The binder considered here covers a patch of β-strands, along with a few neighbouring loop residues, on an anti-sigma factor antagonist from Aliidiomarina. The patch mixes hydrophobic side chains with polar and charged ones.

Target sequence: MSLTTEYANEGKQFIIHVSGRFDFSRVQEFRKSYDGMKESVRQVVIDFRKTEYIDSSGLGMLLNMRKSLGVDGRSYYLINCTASVRKVLDISRFDKLFVID

The binder is a nanobody of 124 residues, and its starting sequence is: QVQLVESGGGLVQAGGSLRLSCAASERTFREYNMGWFRQAPGKEREFVAAIYAKSGRTDYADSVKGRFTISRDNNKNTISLQMNSLKPEDTAVYYCAATQGRRLLNLIVLYDHWGQGTQVTVSS

The two are predicted to dock like this:
């Protein structure tokens, strides 16, 4: 289970790939994953392709990231969600703050 | 499994034009959203243009708007990129890519299938 990060599109996109559980056990790892993110980033993407589980702690981690990195000139994306992860996001109305694809 | 093969790359002088083509091997080609990406030496791969499967809508990177035109031919299972008014900074390997069921086409991570690329070199 790991987090990995990468830049794309000439440094305008930053992608965090999450595997396994996205819960309170990953809080420090997740927070560290976007430390020092380039100022050029305009699209921040969380790739949930390999994410099996998300709970309220995971939702809070996403909100804290969005608050920390800011929304002026940046958009936030949650992609490749499994059915179970998507259901949690939909119930919590995360589509109001994140583009879910 | 879709396979993608780009063609039409080459050397061209600044101000010139070039037309890239991408052939797909898949009968369900018309279900794929298609995109062009490029990678210059020492740089990350970047979005160039995309075309939606169903609506036929297009999207372009700001750096190529007005100069490049993406099009598709579902009968021939191809997409094309017409590149006009070429500049030396357009020099790159150009990649064709495909994805299904996506609303966002400018996010590189969403593309599941990639060609091997074709080199475009624009001399000054």

Residues are numbered sequentially along each chain, not by an antibody scheme. All structures and binding effects here are computed, not measured, and may be mistaken. Each trial makes one substitution in the current lead, which at first is the starting design.

## Trial 1: position 110

What does tyrosine in place of Leu110, in the nanobody's CDR3 loop, do?

Prediction: Computed binding stays about level, and leucine is kept. The starting design cannot be placed reliably on the target, so there are no earlier contacts to compare. The tyrosine lies against the target's Ile79 and Asp101 and hydrogen-bonds to the latter, to no net benefit.

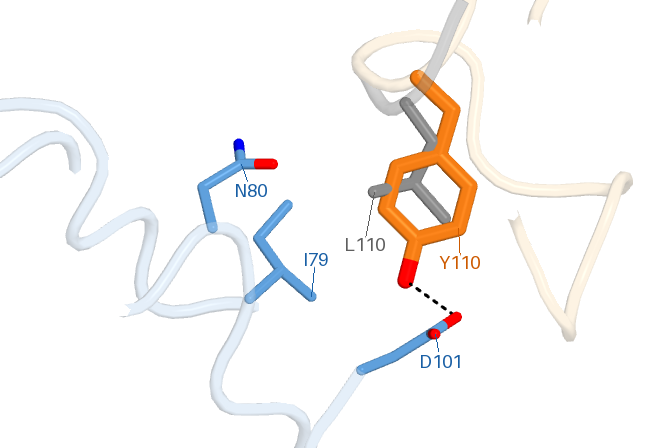
Tyrosine in place of Leu110 near the target's Ile79, Asn80 and Asp101, with the old side chain gray, the new one orange and target residues blue. The close-ups each come from a single predicted structure, whose polar contacts are dashed; the text follows the consensus of the predictions, so the two can differ.

## Trial 2: position 102

What about valine in place of Arg102, earlier in CDR3?

Prediction: Computed binding goes down, so arginine stays. A long, charged side chain becomes short and hydrophobic, but neither design has a dependable pose to explain the loss.

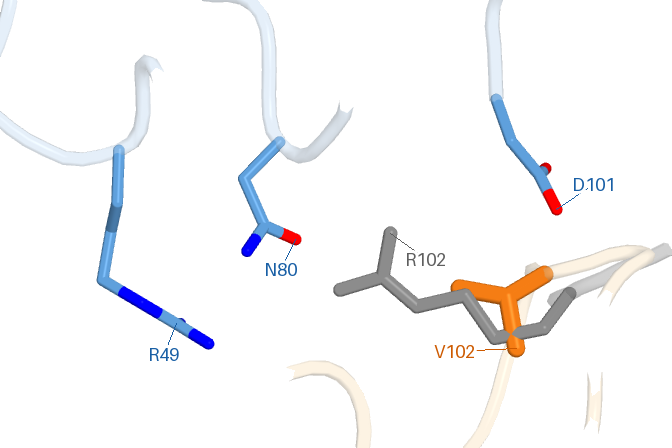
Valine in place of Arg102, with the target's Arg49, Asn80 and Asp101.

## Trial 3: position 102

How does isoleucine in place of the binder's Arg102 fare?

Prediction: It too is predicted to destabilize the complex and is dropped. One more carbon than valine does not make up for the arginine, and the pose remains uncertain.

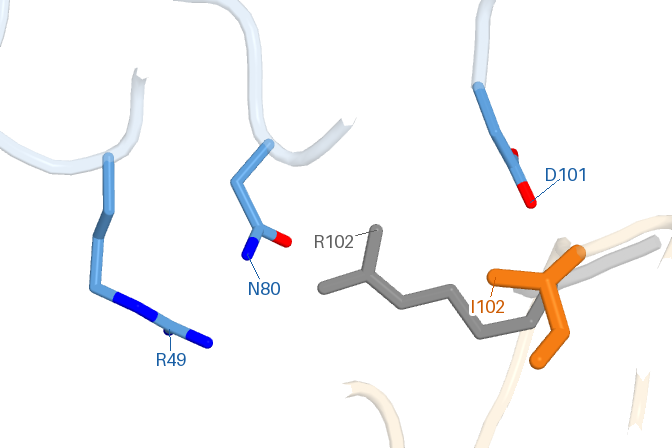
Isoleucine in place of Arg102, near the target's Arg49, Asn80 and Asp101.

## Trial 4: position 109

What follows from threonine in place of Val109, also in CDR3?

Prediction: Computed binding goes down, and valine remains. Threonine keeps the shape while exchanging a methyl for a hydroxyl. With no trustworthy pose, the cost cannot be traced to a contact.

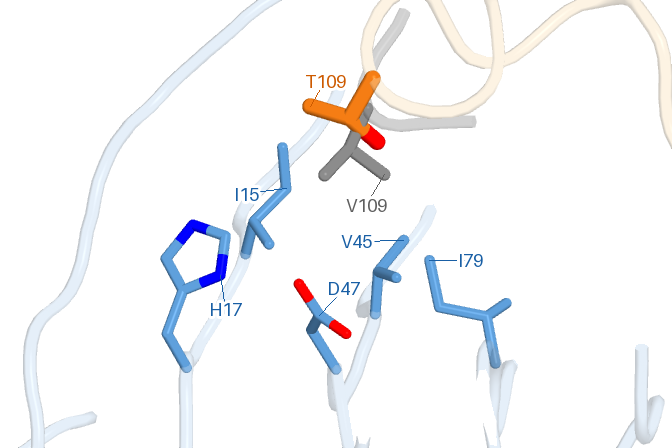
Threonine in place of Val109, with the target's Ile15, His17, Val45, Asp47 and Ile79.

## Trial 5: position 102

What happens with glutamine in place of the binder's Arg102?

Prediction: The substitution is predicted to destabilize the complex and is set aside. Glutamine is fairly long and can hydrogen-bond, but it is uncharged. The binder's placement is still unresolved.

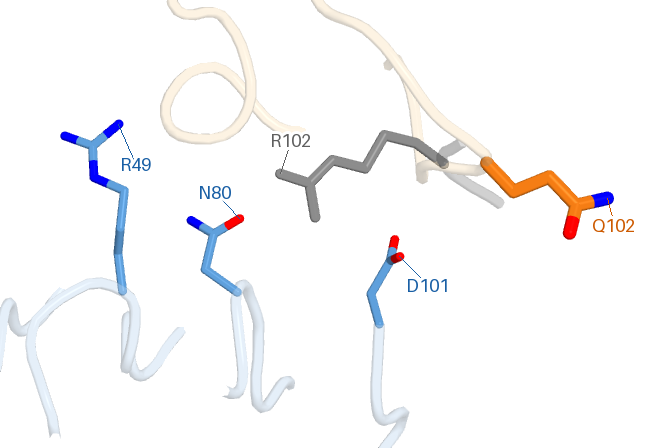
Glutamine in place of Arg102, beside the target's Arg49, Asn80 and Asp101.

## Trial 6: position 102

And asparagine in place of the binder's Arg102?

Prediction: Computed binding goes down, again without a reliable pose, and the starting design remains the current lead. Hydrophobic and polar replacements alike have lost ground, suggesting that arginine's charge or reach matters.

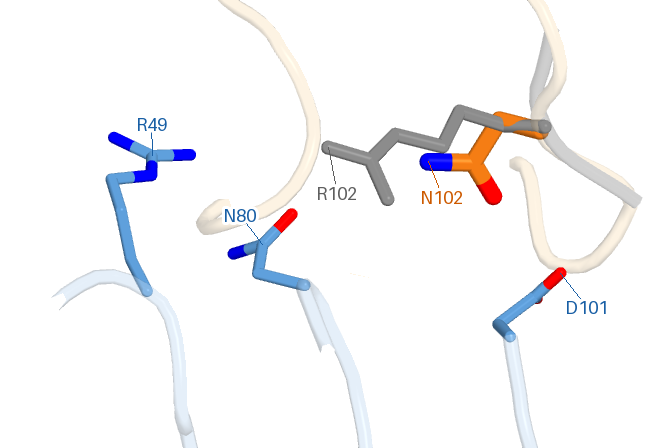
Asparagine in place of Arg102, with the target's Arg49, Asn80 and Asp101.

## Trial 7: position 107

What comes of isoleucine in place of Leu107 in CDR3?

Prediction: Computed binding goes up, and this becomes the current lead. The binder now settles into a credible pose, with Ile107 against the target's Val45 and Tyr77. These offer a hydrophobic surface, which isoleucine, branching nearer the backbone than leucine, may fit better.

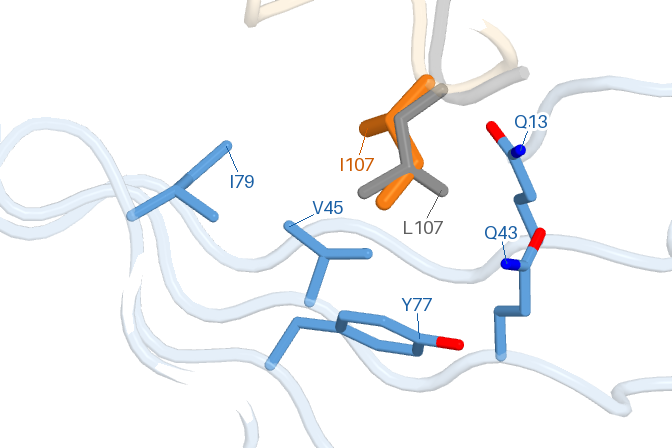
Isoleucine in place of Leu107, among the target's Gln13, Gln43, Val45, Tyr77 and Ile79.

## Trial 8: position 107

How does the complex respond to lysine in place of the binder's Ile107?

Prediction: Lysine is predicted to destabilize it greatly, so isoleucine stays. The pose that had Ile107 on the target's Val45 and Tyr77 is no longer dependable. A charge is probably costly to bury against those side chains.

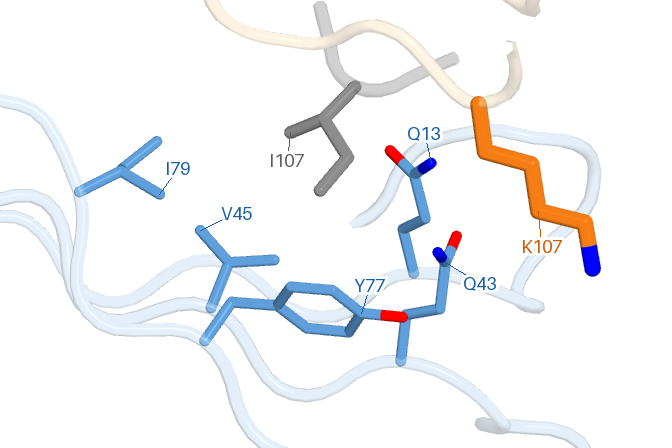
Lysine in place of Ile107, laid onto the earlier design's pose, with the target's Gln43, Val45 and Tyr77.

## Trial 9: position 104

What is the effect of serine in place of Leu104 in CDR3?

Prediction: Serine is predicted to stabilize the complex and joins the current lead. Like leucine, it touches the target's Tyr77 and makes a backbone hydrogen bond to Asp101. Its hydroxyl adds a second bond to Asp101, a likely source of the gain.

Other contacts shift too. The binder's Glu44 and Asn106 gain hydrogen bonds to the target's Gly11 backbone and Gln43, respectively. The binder's Val109 loses a backbone bond to the target's Asn80, and its Asp112 loses a salt bridge to Arg49.

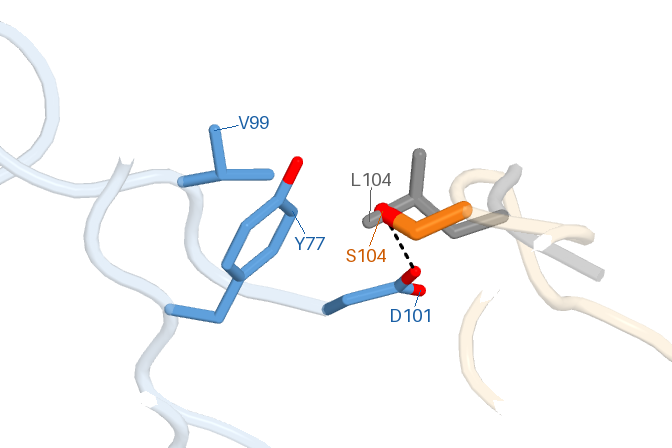
Serine in place of Leu104, with the target's Tyr77, Val99 and Asp101.

## Trial 10: position 103

Does threonine in place of Arg103 in CDR3 make a difference?

Prediction: Computed binding is essentially unchanged, and arginine is retained. Both residues bond through their backbone to the target's Asp101. Arginine's side chain bonds to the backbone of the target's Ile100, whereas threonine's bonds to Asp101, apparently an even exchange.

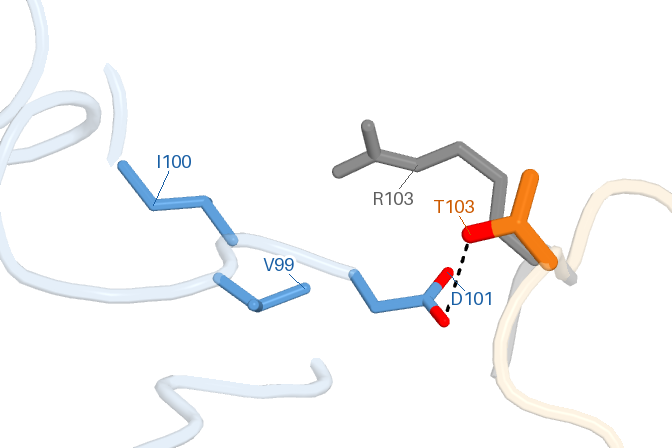
Threonine in place of Arg103, near the target's Val99, Ile100 and Asp101.

## Trial 11: position 109

What does histidine in place of the binder's Val109 do?

Prediction: Computed binding goes up sharply, making this the current lead. Valine touched only the target's Ile15. Histidine keeps that contact, reaches His17 and hydrogen-bonds to Glu6, while its backbone bonds to Arg49 and Asn80. The binder's Asn106 also gains a backbone bond to the target's Asn9.

Since threonine did poorly here in the starting design, polarity alone seems insufficient. The ring probably succeeds by combining reach, a flat packing surface and a hydrogen-bonding nitrogen.

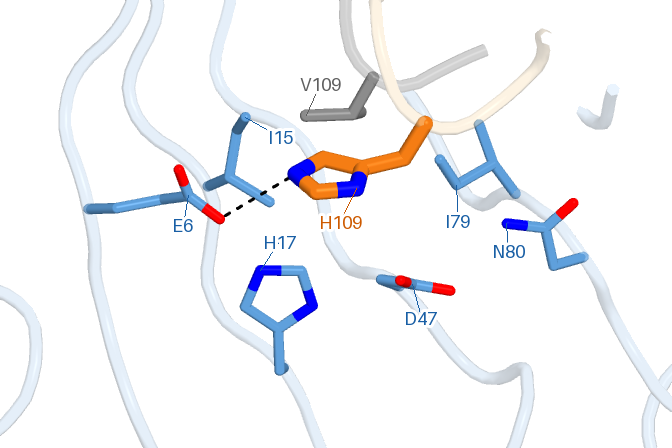
Histidine in place of Val109, with the target's Glu6, Ile15, His17 and Asn80.

## Trial 12: position 106

How does glutamine in place of Asn106 in CDR3 fare?

Prediction: It is predicted to destabilize the complex, so asparagine stays. The backbone bonds to the target's Asn9 and Gln13 survive, but the side-chain bond to Gln43 disappears. The extra methylene probably carries the amide out of position.

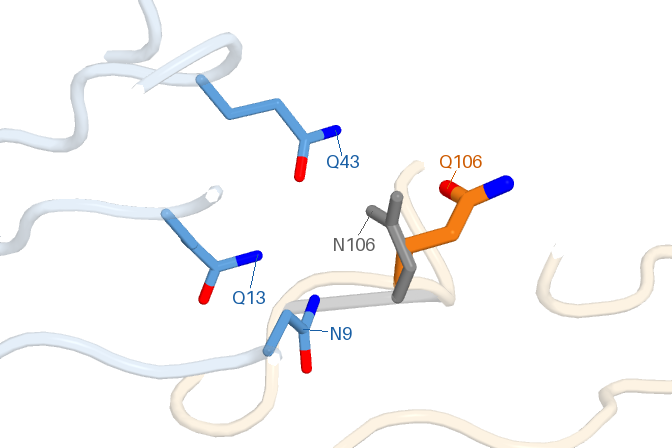
Glutamine in place of Asn106, beside the target's Asn9, Gln13 and Gln43.

## Trial 13: position 103

What happens with asparagine in place of the binder's Arg103?

Prediction: Computed binding goes down steeply, and the substitution is discarded. Asparagine keeps the backbone bond to the target's Asp101 and touches Val99, but loses the bond to Ile100. Unlike threonine, it supplies no replacement, which may explain the difference.

Nearby, the binder's Arg102 leaves the target's Arg49 and Asn80 and makes a backbone bond to Asp101. The framework's Phe47 also loses its backbone bond to the target's Asn9.

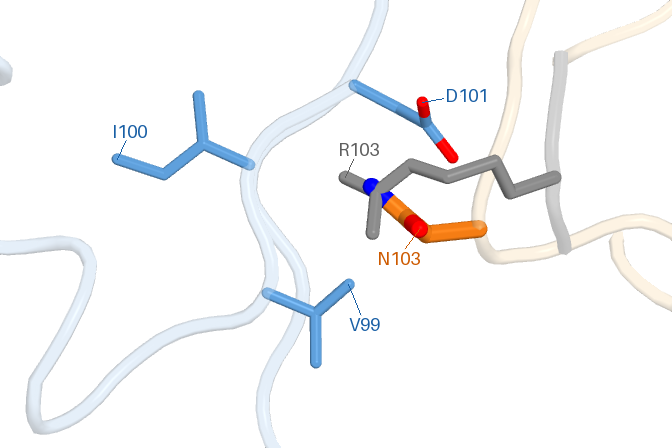
Asparagine in place of Arg103, with the target's Val99, Ile100 and Asp101.

## Trial 14: position 106

What about leucine in place of the binder's Asn106?

Prediction: A large destabilization of the complex is predicted, and asparagine is kept. Leucine rests against the target's Gln43 but cannot hydrogen-bond to it. Its backbone holds Gln13 and releases Asn9, and the binder's His109 loses its backbone bond to the target's Arg49. These wider losses may be why leucine costs more than glutamine, despite new framework contacts with the target's Glu10.

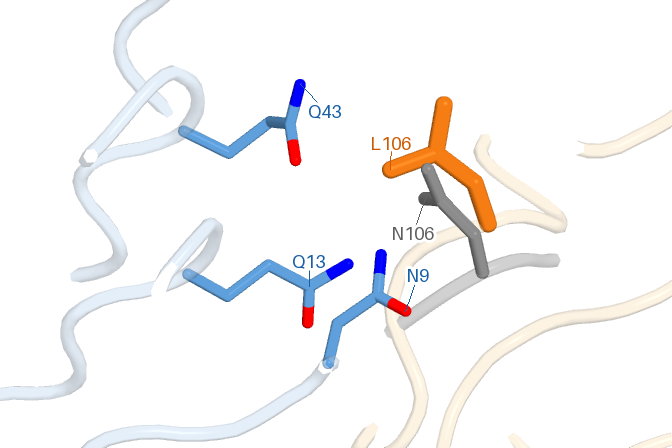
Leucine in place of Asn106, near the target's Asn9, Gln13 and Gln43.

## Trial 15: position 110

What follows from methionine in place of the binder's Leu110?

Prediction: Computed binding holds about steady, and the current lead is unchanged. Flexible and hydrophobic, methionine covers the target's Ile79 and Asp101 as leucine does. In the framework, Ser63 gains a hydrogen bond to the target's Glu10 while Phe47 loses its bond to Asn9.

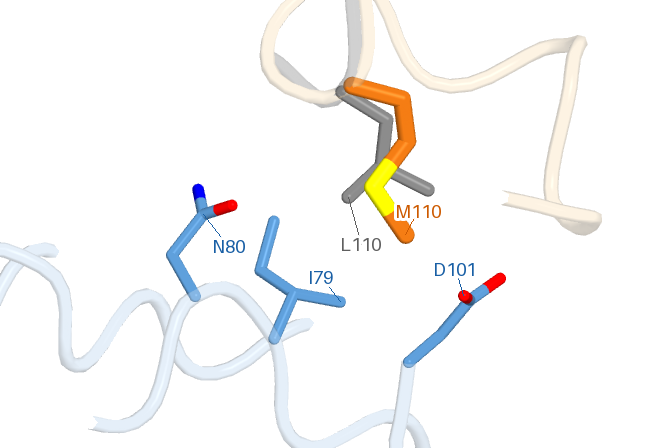
Methionine in place of Leu110, with the target's Ile79, Asn80 and Asp101.

## Trial 16: position 107

What does leucine in place of the binder's Ile107, restoring the original residue, do now?

Prediction: Computed binding goes down, so isoleucine remains. Leucine touches more of the target, adding Gln13 and Gln43 to Val45 and Tyr77. However, the binder's Ser104 loses its backbone bond to the target's Asp101, and Arg102 trades its bond to Asn80 for a backbone bond to Asp101. Isoleucine's advantage may lie in how it positions the loop.

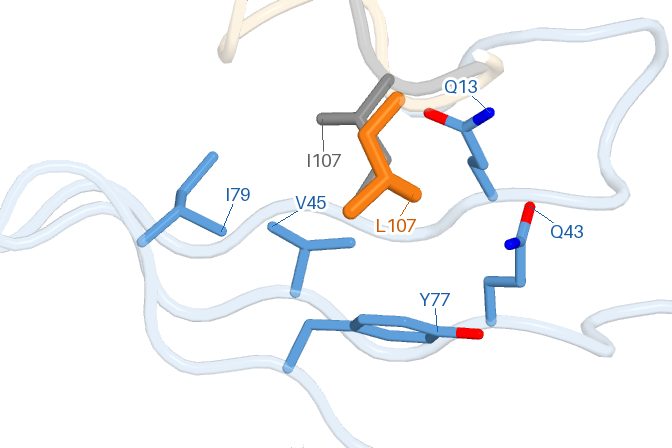
Leucine in place of Ile107, among the target's Gln13, Gln43, Val45 and Tyr77.

## Trial 17: position 104

How does the complex respond to lysine in place of the binder's Ser104?

Prediction: Lysine is predicted to destabilize it and is not carried forward. Contact with the target's Tyr77 and the backbone bond to Asp101 persist, but the side-chain bond is gone. Despite its opposite charge, lysine forms no salt bridge with Asp101, perhaps because it is too long.

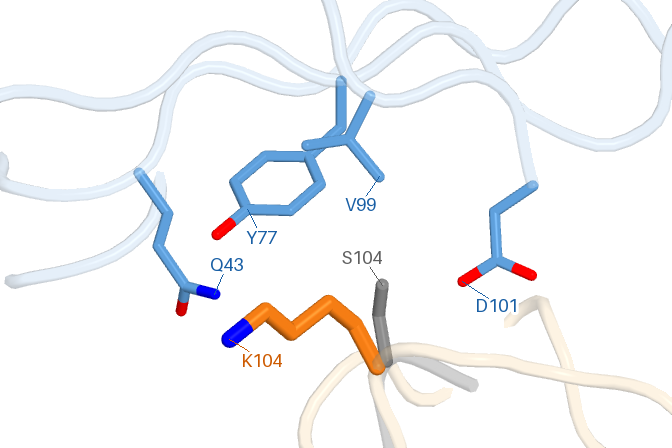
Lysine in place of Ser104, with the target's Gln43, Tyr77, Val99 and Asp101.

## Trial 18: position 110

What comes of phenylalanine in place of the binder's Leu110?

Prediction: Computed binding goes down a long way, and leucine stays. The ring meets the same target residues, Ile79 and Asp101, so local contacts do not explain the drop. Elsewhere, the binder's Ser104 leaves the target's Tyr77, Asn106 loses its backbone bond to Asn9, and the framework rearranges around Glu10. The ring may displace the loop, although tyrosine was tolerated in the starting design, where it also bonded to Asp101.

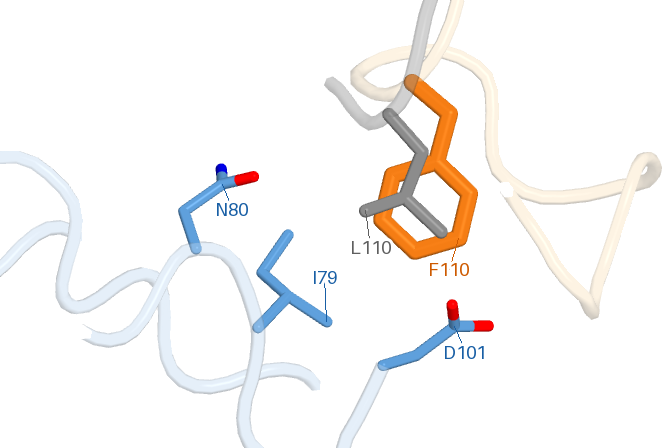
Phenylalanine in place of Leu110, near the target's Ile79, Asn80 and Asp101.

## Trial 19: position 104

What is the effect of proline in place of the binder's Ser104?

Prediction: Proline is predicted to destabilize the complex severely and is dropped. It still touches the target's Tyr77 but, having neither a backbone NH nor a hydroxyl, loses both bonds to Asp101. The binder's Arg102 and Arg103 also lose their bonds to the target's Asn80 and Ile100, and the few new contacts apparently cannot compensate.

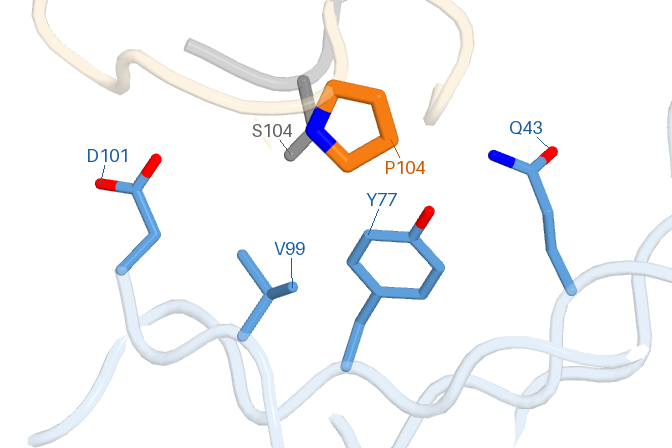
Proline in place of Ser104, with the target's Gln43, Tyr77, Val99 and Asp101.

## What this target wants from a binder

The best design overall comes from trial 11. It carries isoleucine in place of Leu107, serine in place of Leu104 and histidine in place of Val109. Its computed binding is far above that of the start, and its interface is predicted with confidence.

Final sequence: QVQLVESGGGLVQAGGSLRLSCAASERTFREYNMGWFRQAPGKEREFVAAIYAKSGRTDYADSVKGRFTISRDNNKNTISLQMNSLKPEDTAVYYCAATQGRRSLNIIHLYDHWGQGTQVTVSS

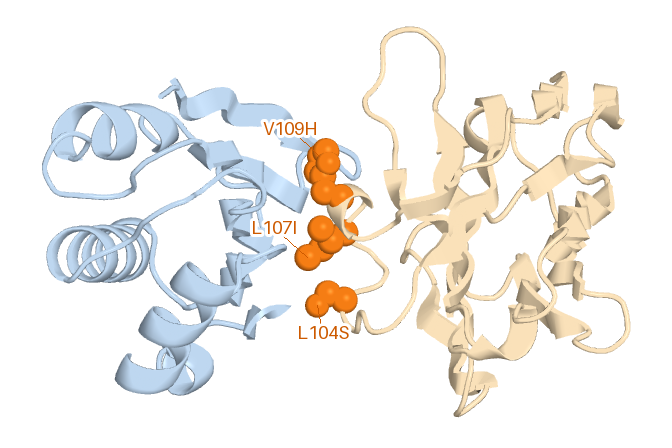
The whole final complex, with the target pale blue, the binder pale orange and the side chains that differ from the start as orange spheres.

CDR3 carries most of the modelled interface, helped by the framework's Lys43, which forms a salt bridge with the target's Glu10, and Phe47, whose backbone bonds to Asn9.

The predictions favor histidine at binder position 109, to span the target's Glu6, Ile15 and His17, and isoleucine at 107, against Val45 and Tyr77. They favor short polar side chains at 104 and 106: serine for the target's Asp101 and asparagine for its Gln43. Position 103 appears to need a side chain that makes a hydrogen bond, as arginine and threonine do, while leucine or methionine suits 110, over the target's Ile79. Arginine remains the choice at 102, where it bonds to the target's Asn80 despite the like charge of Arg49 nearby, though alternatives were tried only while the pose was uncertain.

The predictions argue most strongly against lysine at binder position 107, proline at 104, leucine at 106, asparagine at 103 and phenylalanine at 110. Across these trials, they favor well-placed hydrogen bonds and a close hydrophobic fit over simply touching more of the target.